# Reading a Helical Minibinder Against a Periplasmic Heavy Metal Sensor

Target, a periplasmic heavy metal sensor from Acidipila sp. EB88 (possibly one domain of it): MSPDRELEHLTKALNLSSDQQAQIKPILQDRQTQMMQIHEDTSTARPDKMAKMKSLDEASNSKLEAVLTADQKPKYEKMIADRKARMQEMRESHQNGGDAQPQ

Starting minibinder, 78 residues: SKDEIADKIVSAILKSESAEEFLKFLREESDKAFKEGELEDFIEAIFENIEIFLGSFIEKVEALFEVLEEAIKRYKAQ

The two are predicted to dock like this:
């Protein structure tokens, strides 16, 4: 997935200005490049790769939010929070469904 | 193994040119895991390894959710 597709989605979801798009594009490109570098590093164990990717993701999100307006930031945070919550709910249901569930 | 499955999924998130290509990959990996008795490993590989991508790669994340729901239903039906 190219950073241009991700930028297009964020633009539509947040109504990004042209100036914001120009500032966000390099943030997305750098994240993609660095995640690929971490992933392809054969000298780093998997848990360390995941920790590095997590730190990179957090740093990139902070840079992104610095470009956003006060109205846009909560929308961006909600997009992420909703997806994380959906994943957690599926995980809890799966693990509890694998064990006896109260019904 | 769960680690091998996770490596493939992370590689595909980063390298696939479209969400459609990624969805096809995910369904093939899910079917393979089912046939090999590794469907739980496939499900857990997703849960343990893709949280960092949930704020990005929006269309690919939707493909992940779709296949994950399908895999969980299939696992429970066994």
């Amino acid at each position: 997935m190219s950073p241009d597709r991700e930028l297009e989605h964020l633009t539509k979801a947040l109504n990004l200005s042209s100036d914001q798009q120009a500032q966000i594009k390099p943030i997305l490109q750098d994240r993609q490049t660095q995640m690929m570098q971490i992933h392809e590093d054969t000298s780093t164990a998997r848990p360390d790769k995941m920790a590095k990717m997590k730190s990179l993701d957090e740093a990139s999100n902070s840079k992104l939010e610095a470009v956003l307006t006060a109205d846009q930031k909560p929308k961006y945070e909600k997009m992420i929070a909703d997806r994380k919550a959906r994943m957690q709910e599926m995980r809890e249901s799966h693990q509890n469904g694998g064990d006896a569930q109260p019904q | 193994s769960k680690d091998e499955i996770a490596d493939k999924i992370v590689s595909a998130i980063l390298k696939s040119e479209s969400a459609e290509e990624f969805l096809k990959f995910l369904r093939e990996e899910s079917d393979k895991a089912f046939k090999e008795g590794e469907l739980e490993d496939f499900i857990e590989a997703i849960f343990e390894n893709i949280e960092i991508f949930l704020g990005s790669f929006i269309e690919k994340v939707e493909a992940l959710f779709e296949v994950l729901e399908e895999a969980i239903k299939r696992y429970k039906a066994q």

The target's binding surface is mostly helical. It mixes greasy methionines (M35, M36, M50, M53, M87, M90) with positive arginines (R5, R31, R46, R83, R86, R91) and the histidines H9, H39 and H94. The binder covers it with helices 1, 3 and 4 and the loop between the last two.

Everything here comes from computation: the structures are models, and each result is a predicted change in binding, never a measured one. Each variant is built on the working design, the best one so far, and replaces it only if it is predicted to bind better.

## Helix 1, the loop and the arginines

The first variant combines A6F, L14F, I50E and I52Y. In the starting design, helix 1 places A6 near target R46 and L14 on target M35, M36 and H39, with L14's backbone hydrogen-bonded to Q32. On helix 3, I50 packs against M87, and I52 against M50, M53 and K54. The variant scores below the working design, which stays. F14 keeps its packing but loses the backbone bond, F6 finds no steady partner, and Y52 gives up K54. E50 gains a salt bridge with R91, though a charge beside greasy M87 may be costly. The blame can't be divided among the four.

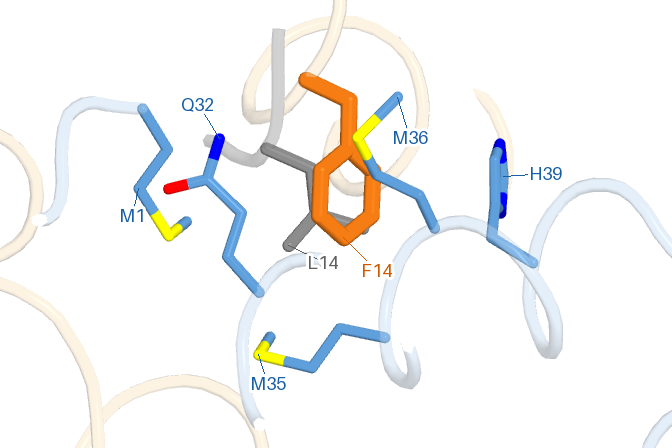
Binder L14->F with target M1, Q32, M35, M36 and H39; the old side chain is gray, the new one orange and the target blue. The close-ups each come from a single predicted structure, whose polar contacts are dashed; a bond that most other predictions lack is treated as absent in the text.

Next come S16W, L54E, F65D and I72Q. S16 only grazes target M1. L54, in the loop, packs on R83, K84 and M87; on helix 4, F65 covers R83, R86, M87 and M90, and I72 rests on H94. The model finds this combination strongly deleterious, so it is dropped. E54 and D65 form salt bridges with K84 and R86, but both lose contact with M87. Swapping greasy side chains for polar ones probably costs more than the new bonds return, though no single mutation is isolated.

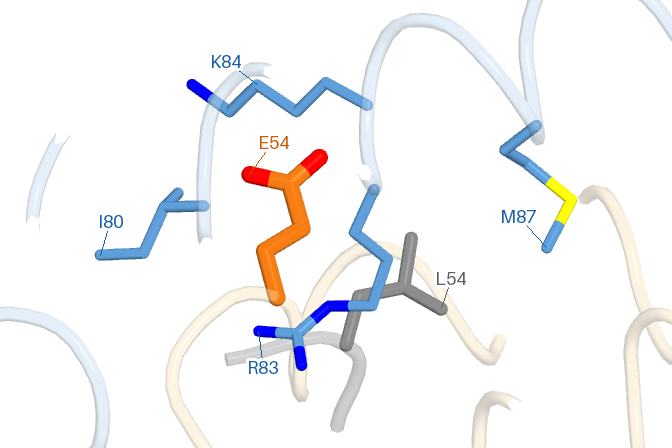
Binder L54->E beside target I80, R83, K84 and M87.

The third variant carries D7F, L14Y and E62N. D7 and E62 form salt bridges with target R46 and R86, while L14 has the contacts described above. Predicted affinity is essentially unchanged, and the working design stands. F7 trades its salt bridge for packing on H39, R46, K49 and M53. Y14 keeps the backbone bond to Q32 and adds a hydrogen bond to D57, while N62 touches nothing steadily. Gains and losses may simply cancel.

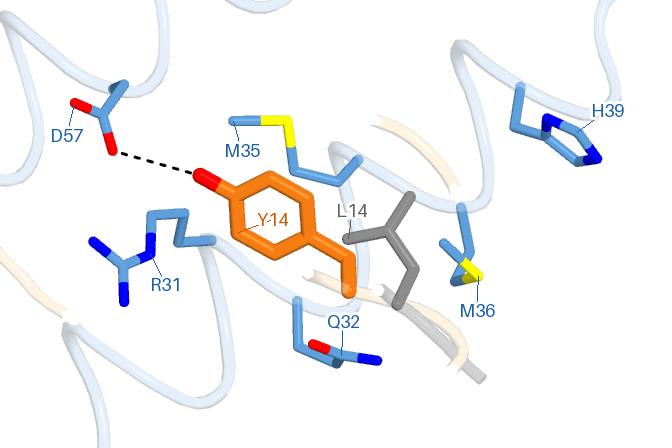
Binder L14->Y with target R31, Q32, M35, M36, H39 and D57.

E62Q tests that helix 4 position alone, removing the charge that pairs with target R86. The change is predicted to be neutral and is not carried forward. Q62 makes no steady contact, so the original salt bridge seems to contribute little.

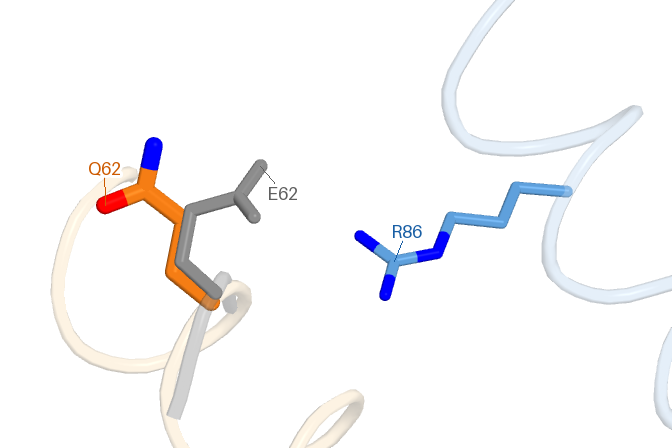
Binder E62->Q facing target R86.

## The H94 end and the start of helix 4

F47L, S56T and I58Q are tried together. F47, on helix 3, packs on target M87, M90, R91 and H94; S56, in the loop, hydrogen-bonds R31; I58, opening helix 4, packs on H9 and R83. The model sees no real difference, and the working design remains. L47 loses M87 but keeps the rest, T56 adds packing on E6, and Q58 exchanges packing on R83 for a hydrogen bond. L47 is still greasy, which may be why the swap is tolerated in this company.

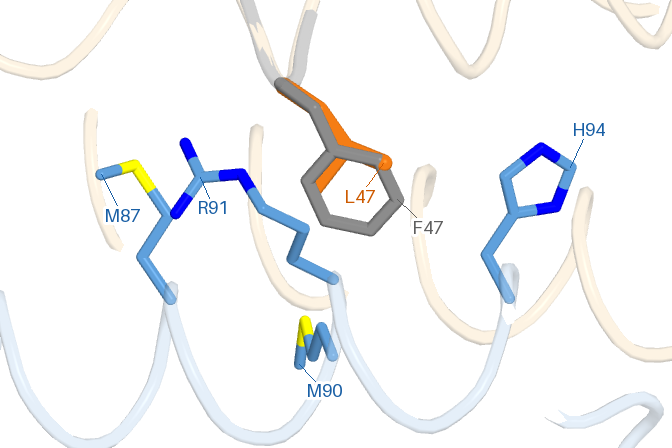
Binder F47->L among target M87, M90, R91 and H94.

Another variant joins E40H, N49Y and L54D. On helix 3, E40 hydrogen-bonds target H94 and N49 hydrogen-bonds R46; L54 has its loop contacts with R83, K84 and M87. It is about as likely to bind as the working design, which is kept. H40 nearly loses H94, while Y49 keeps R46 and adds M50. D54 pairs with K84 but sits close to the like charges of D57 and E58, so attraction and repulsion may offset each other.

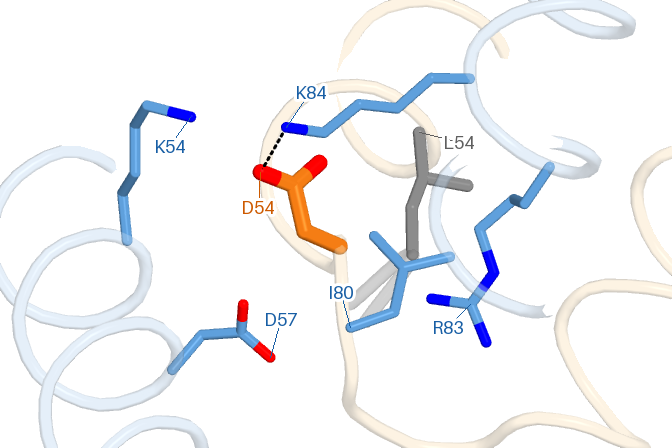
Binder L54->D near target K54, D57, I80, R83 and K84, with the old binder laid onto the new pose.

E40D appears on its own, shortening the acid that hydrogen-bonds target H94. The prediction is neutral, and E40 stays for now. D40 makes the same bond, as expected from a side chain with the same charge.

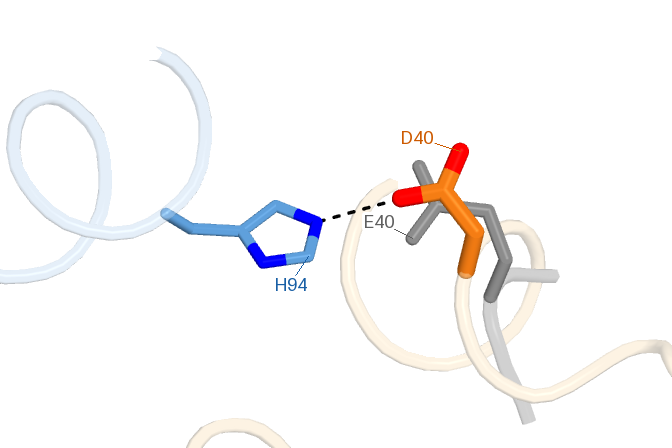
Binder E40->D facing target H94.

That mutation returns alongside L23K and I58P. L23, on helix 2, has no steady target contact, and I58 packs on target H9 and R83. This variant scores above the working design and replaces it, so K23, D40 and P58 are carried forward. P58 packs on E6 and H9 instead, and its neighbors F57 and K60 now reach S2. E40D alone is neutral, which points towards the other two, but neither is tested separately.

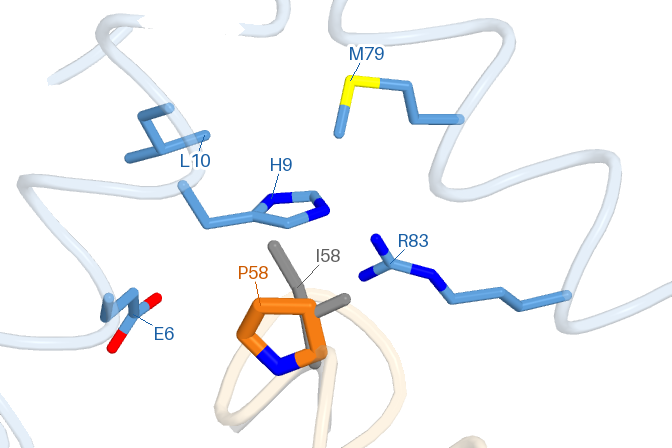
Binder I58->P with target E6, H9, L10, M79 and R83.

## The M35 patch and the M87 to R91 stretch

L14F is now tested alone in the new working design, where L14 still packs on target M35, M36 and H39 and bonds Q32 through its backbone. Predicted affinity decreases, and L14 is retained. F14 packs on Q32, M35 and M36 but loses H39 and the backbone bond to Q32, and F57 and K60 let go of S2. The larger ring probably fits this spot less well.

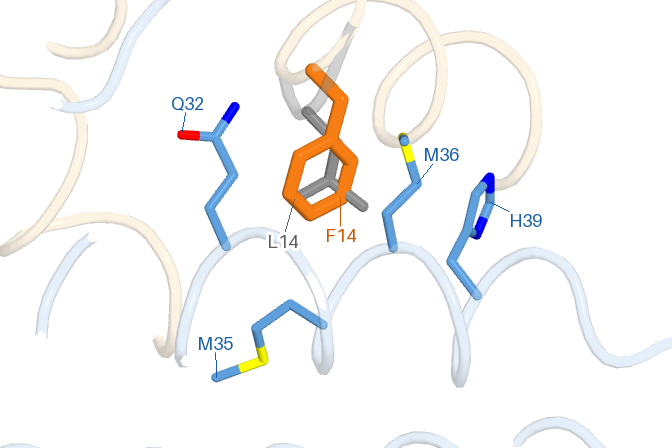
Binder L14->F against target Q32, M35, M36 and H39.

F47Y adds a single hydroxyl to the ring resting on target M87, M90, R91 and H94. The variant is less likely to bind, by the model, and F47 stays. Y47 keeps all that packing and even hydrogen-bonds the backbone of M90 and R91, so the contacts don't explain the loss. One possibility is the cost of placing a polar group on a greasy surface.

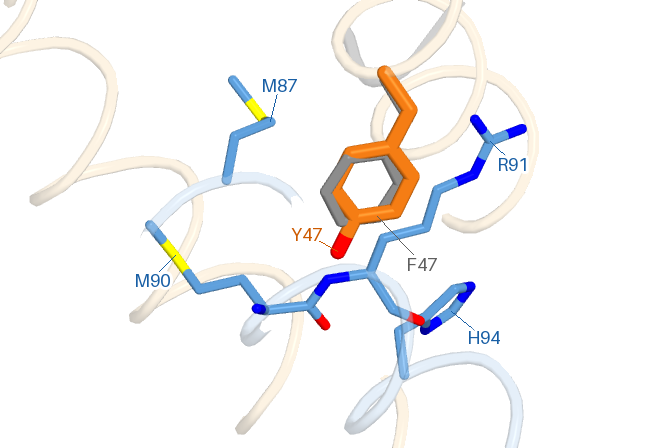
Binder F47->Y among target M87, M90, R91 and H94.

L14W, E48R and F65I follow as a group. L14 and F65 hold their greasy patches, and E48, on helix 3, lies near target R91. Predicted affinity falls sharply, and the working design is unchanged. W14 loses H39 and the backbone bond, I65 loses R83, and R48 brings a positive charge up to positive R91. That repulsion is a plausible contributor, but the mutations cannot be separated.

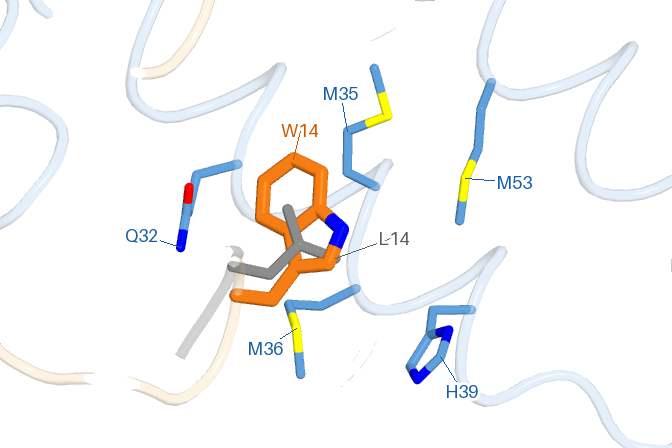
Binder L14->W with target Q32, M35, M36, H39 and M53.

The next variant holds S11I, I52W, G55K and Y75L. S11 packs on target H39, I52 on M50, M53 and K54, and Y75 on H94, while G55 in the loop lies lightly against E6, Y76, I80 and R83. The combination is predicted to be deleterious and is set aside. K55 gains a salt bridge with D57 but sits near like-charged K84; W52 swaps M50 for M35; L75 nearly loses H94, perhaps because it is smaller than tyrosine.

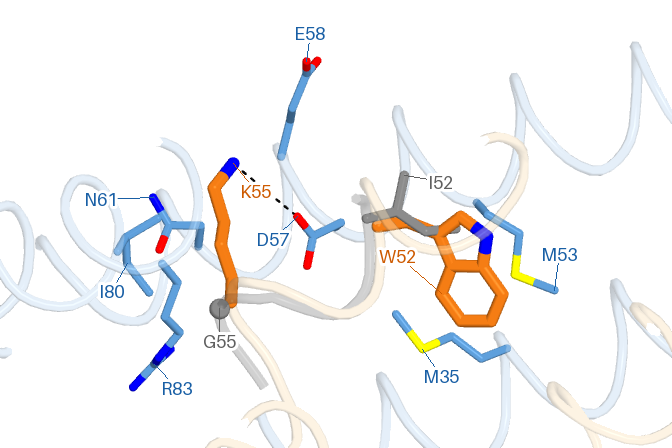
Binder G55->K and I52->W with target M35, M53, D57, E58, N61, I80 and R83.

## The loop and the R46 corner

V10I, G55S, V61I and E62Q come as a set. V10 packs on target H39, G55 and V61 make only light contacts, and E62 forms its salt bridge with R86. The set is predicted to be beneficial, and all four mutations join the working design. I10 reaches M50 as well as H39, S55 hydrogen-bonds D57 and packs on I80, and Q62 hydrogen-bonds R86. The added bulk at I10 and polarity at S55 are likely helpers; E62Q was neutral alone in the starting design.

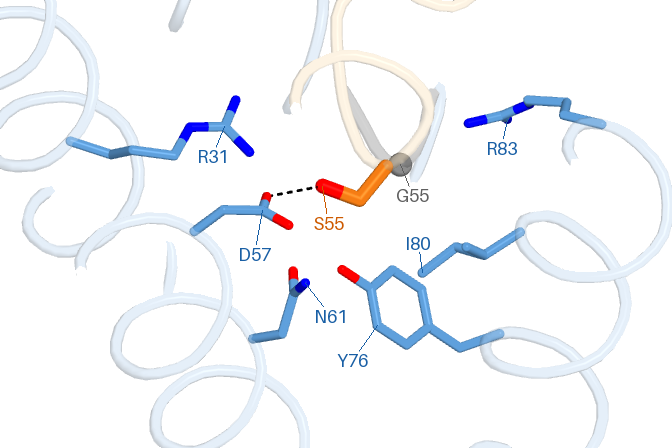
Binder G55->S with target R31, D57, N61, Y76, I80 and R83.

P58N revisits the start of helix 4, where P58 packs on target E6 and H9. The model scores it level with the working design, and P58 stays. N58 keeps H9 and hydrogen-bonds R83, which may make up for losing E6.

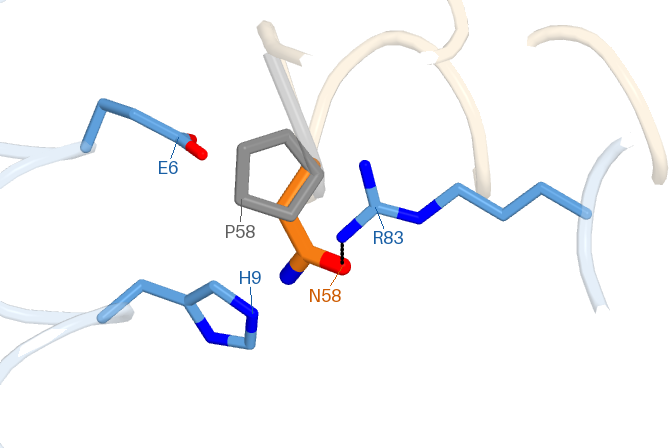
Binder P58->N near target E6, H9 and R83.

D3N removes a charge from the start of helix 1, where D3 packs on target R46 and forms a salt bridge with it. No meaningful change in affinity is predicted, and D3 is kept. N3 still packs there and replaces the salt bridge with a hydrogen bond, so polarity may be enough here.

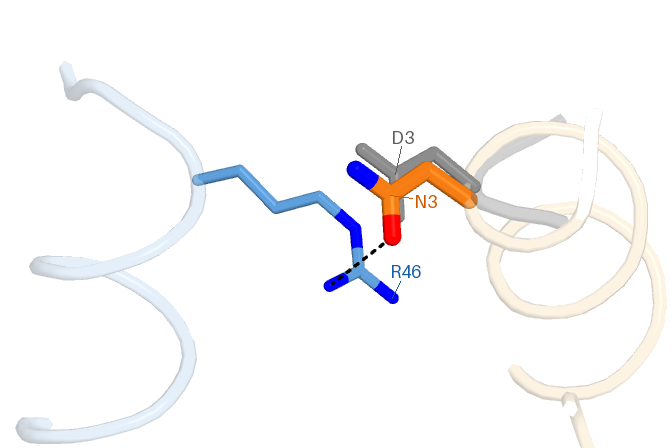
Binder D3->N facing target R46.

N49V exchanges a polar helix 3 residue, hydrogen-bonded to target R46, for a greasy one. By the model, this variant is more likely to bind, and V49 enters the working design. V49 itself has no steady contact. Instead, neighboring E48 forms a salt bridge with R46, and I10 adds M53. A charged partner may simply suit R46 better than N49 did.

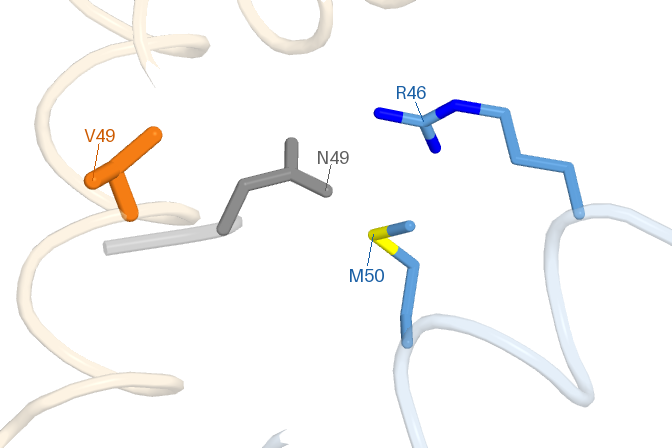
Binder N49->V beside target R46 and M50.

## Polar anchors and the greasy face of helix 4

S11P, S56N, K60A and K76M are made together. S11 lies lightly near target H39; S56 hydrogen-bonds R31 and D57, the latter also through its backbone; on helix 4, K60 hydrogen-bonds S2, and K76 hydrogen-bonds S93 and packs on G97. The variant scores far below the working design and is rejected. P11 packs on H39 and N56 keeps its side-chain bonds, but A60 and M76 cannot replace the polar contacts of the lysines. Which mutation matters most is unresolved.

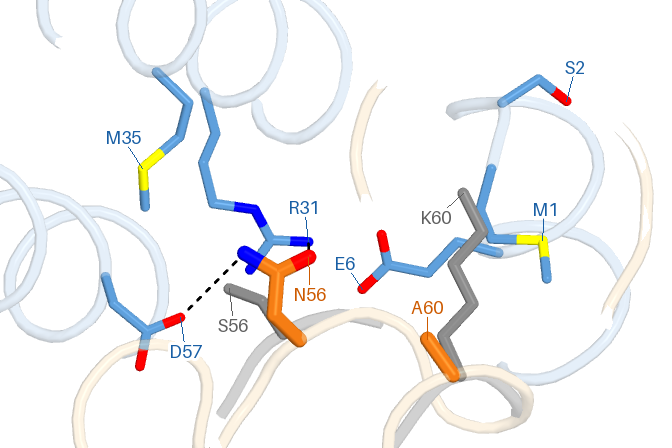
Binder S56->N and K60->A with target M1, S2, E6, R31, M35 and D57.

E44T, E48Y, F57Q and F65Q form another group. E44 and E48 make salt bridges with target R91 and R46, F57 bonds E6 through its backbone, and F65 packs on R83, R86, M87 and M90. A large drop in predicted affinity follows, and the working design holds. T44 and Y48 lose their salt bridges, Q57 keeps its backbone bond, and Q65 packs only on R86 and M90 while hydrogen-bonding the backbone of R83. Lost charge pairing and lost greasy contact probably both contribute.

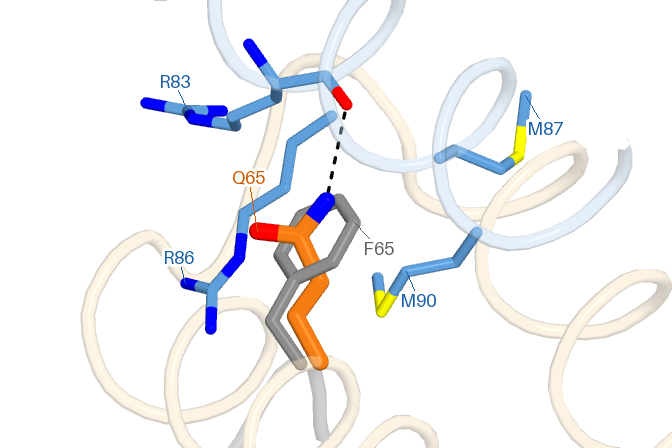
Binder F65->Q with target R83, R86, M87 and M90.

The overall best is therefore the working design that gained N49V. It differs from the start by V10I, L23K, E40D, N49V, G55S, I58P, V61I and E62Q, and its predicted binding is far better.

Final design: SKDEIADKIISAILKSESAEEFKKFLREESDKAFKEGELDDFIEAIFEVIEIFLSSFPEKIQALFEVLEEAIKRYKAQ

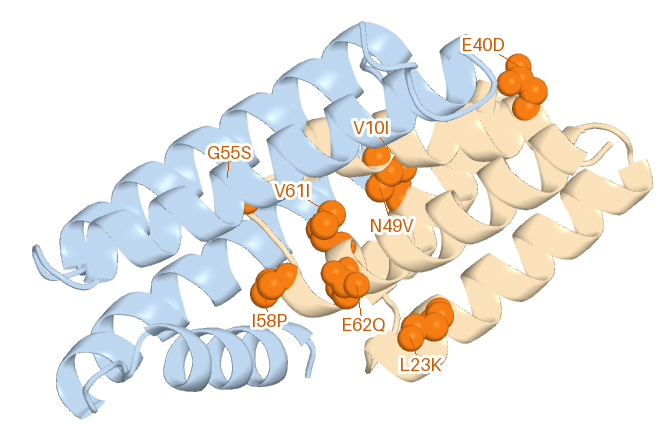
The whole final complex, target pale blue and binder pale orange, with the side chains that differ from the start as orange spheres.

## What this target wants from a binder

The predictions favor greasy side chains of the right shape over the target's methionines. Leucine at 14 is the clearest case: phenylalanine alone is worse, and tyrosine is merely tolerated in company. Phenylalanine at 47 is preferred to tyrosine, while leucine passes in a mixed variant. Phenylalanine at 65 looks important, since every variant replacing it falls sharply, but always alongside other changes. Isoleucine at 50 and 52 is the safer choice on similarly shared evidence.

Around the arginines, acids at 44 and 48 are sensible partners for target R91 and R46, though their replacements were never tested alone. Not every charge earns its place: positions 3 and 62 accept neutral polar side chains with little predicted effect. At 49, valine outperforms asparagine, even without touching the target itself.

In the loop, a small polar residue at 55 is favored within a successful set, and serine at 56 bonds target R31 and D57. Position 58 is permissive, with proline and asparagine predicted to be equivalent in the later design.

What to avoid is a larger ring at 14, a positive charge near target R91, and polar replacements on the greasy face of helix 4. The last two cautions rest on combined mutations, so they are best treated as leads to test one at a time.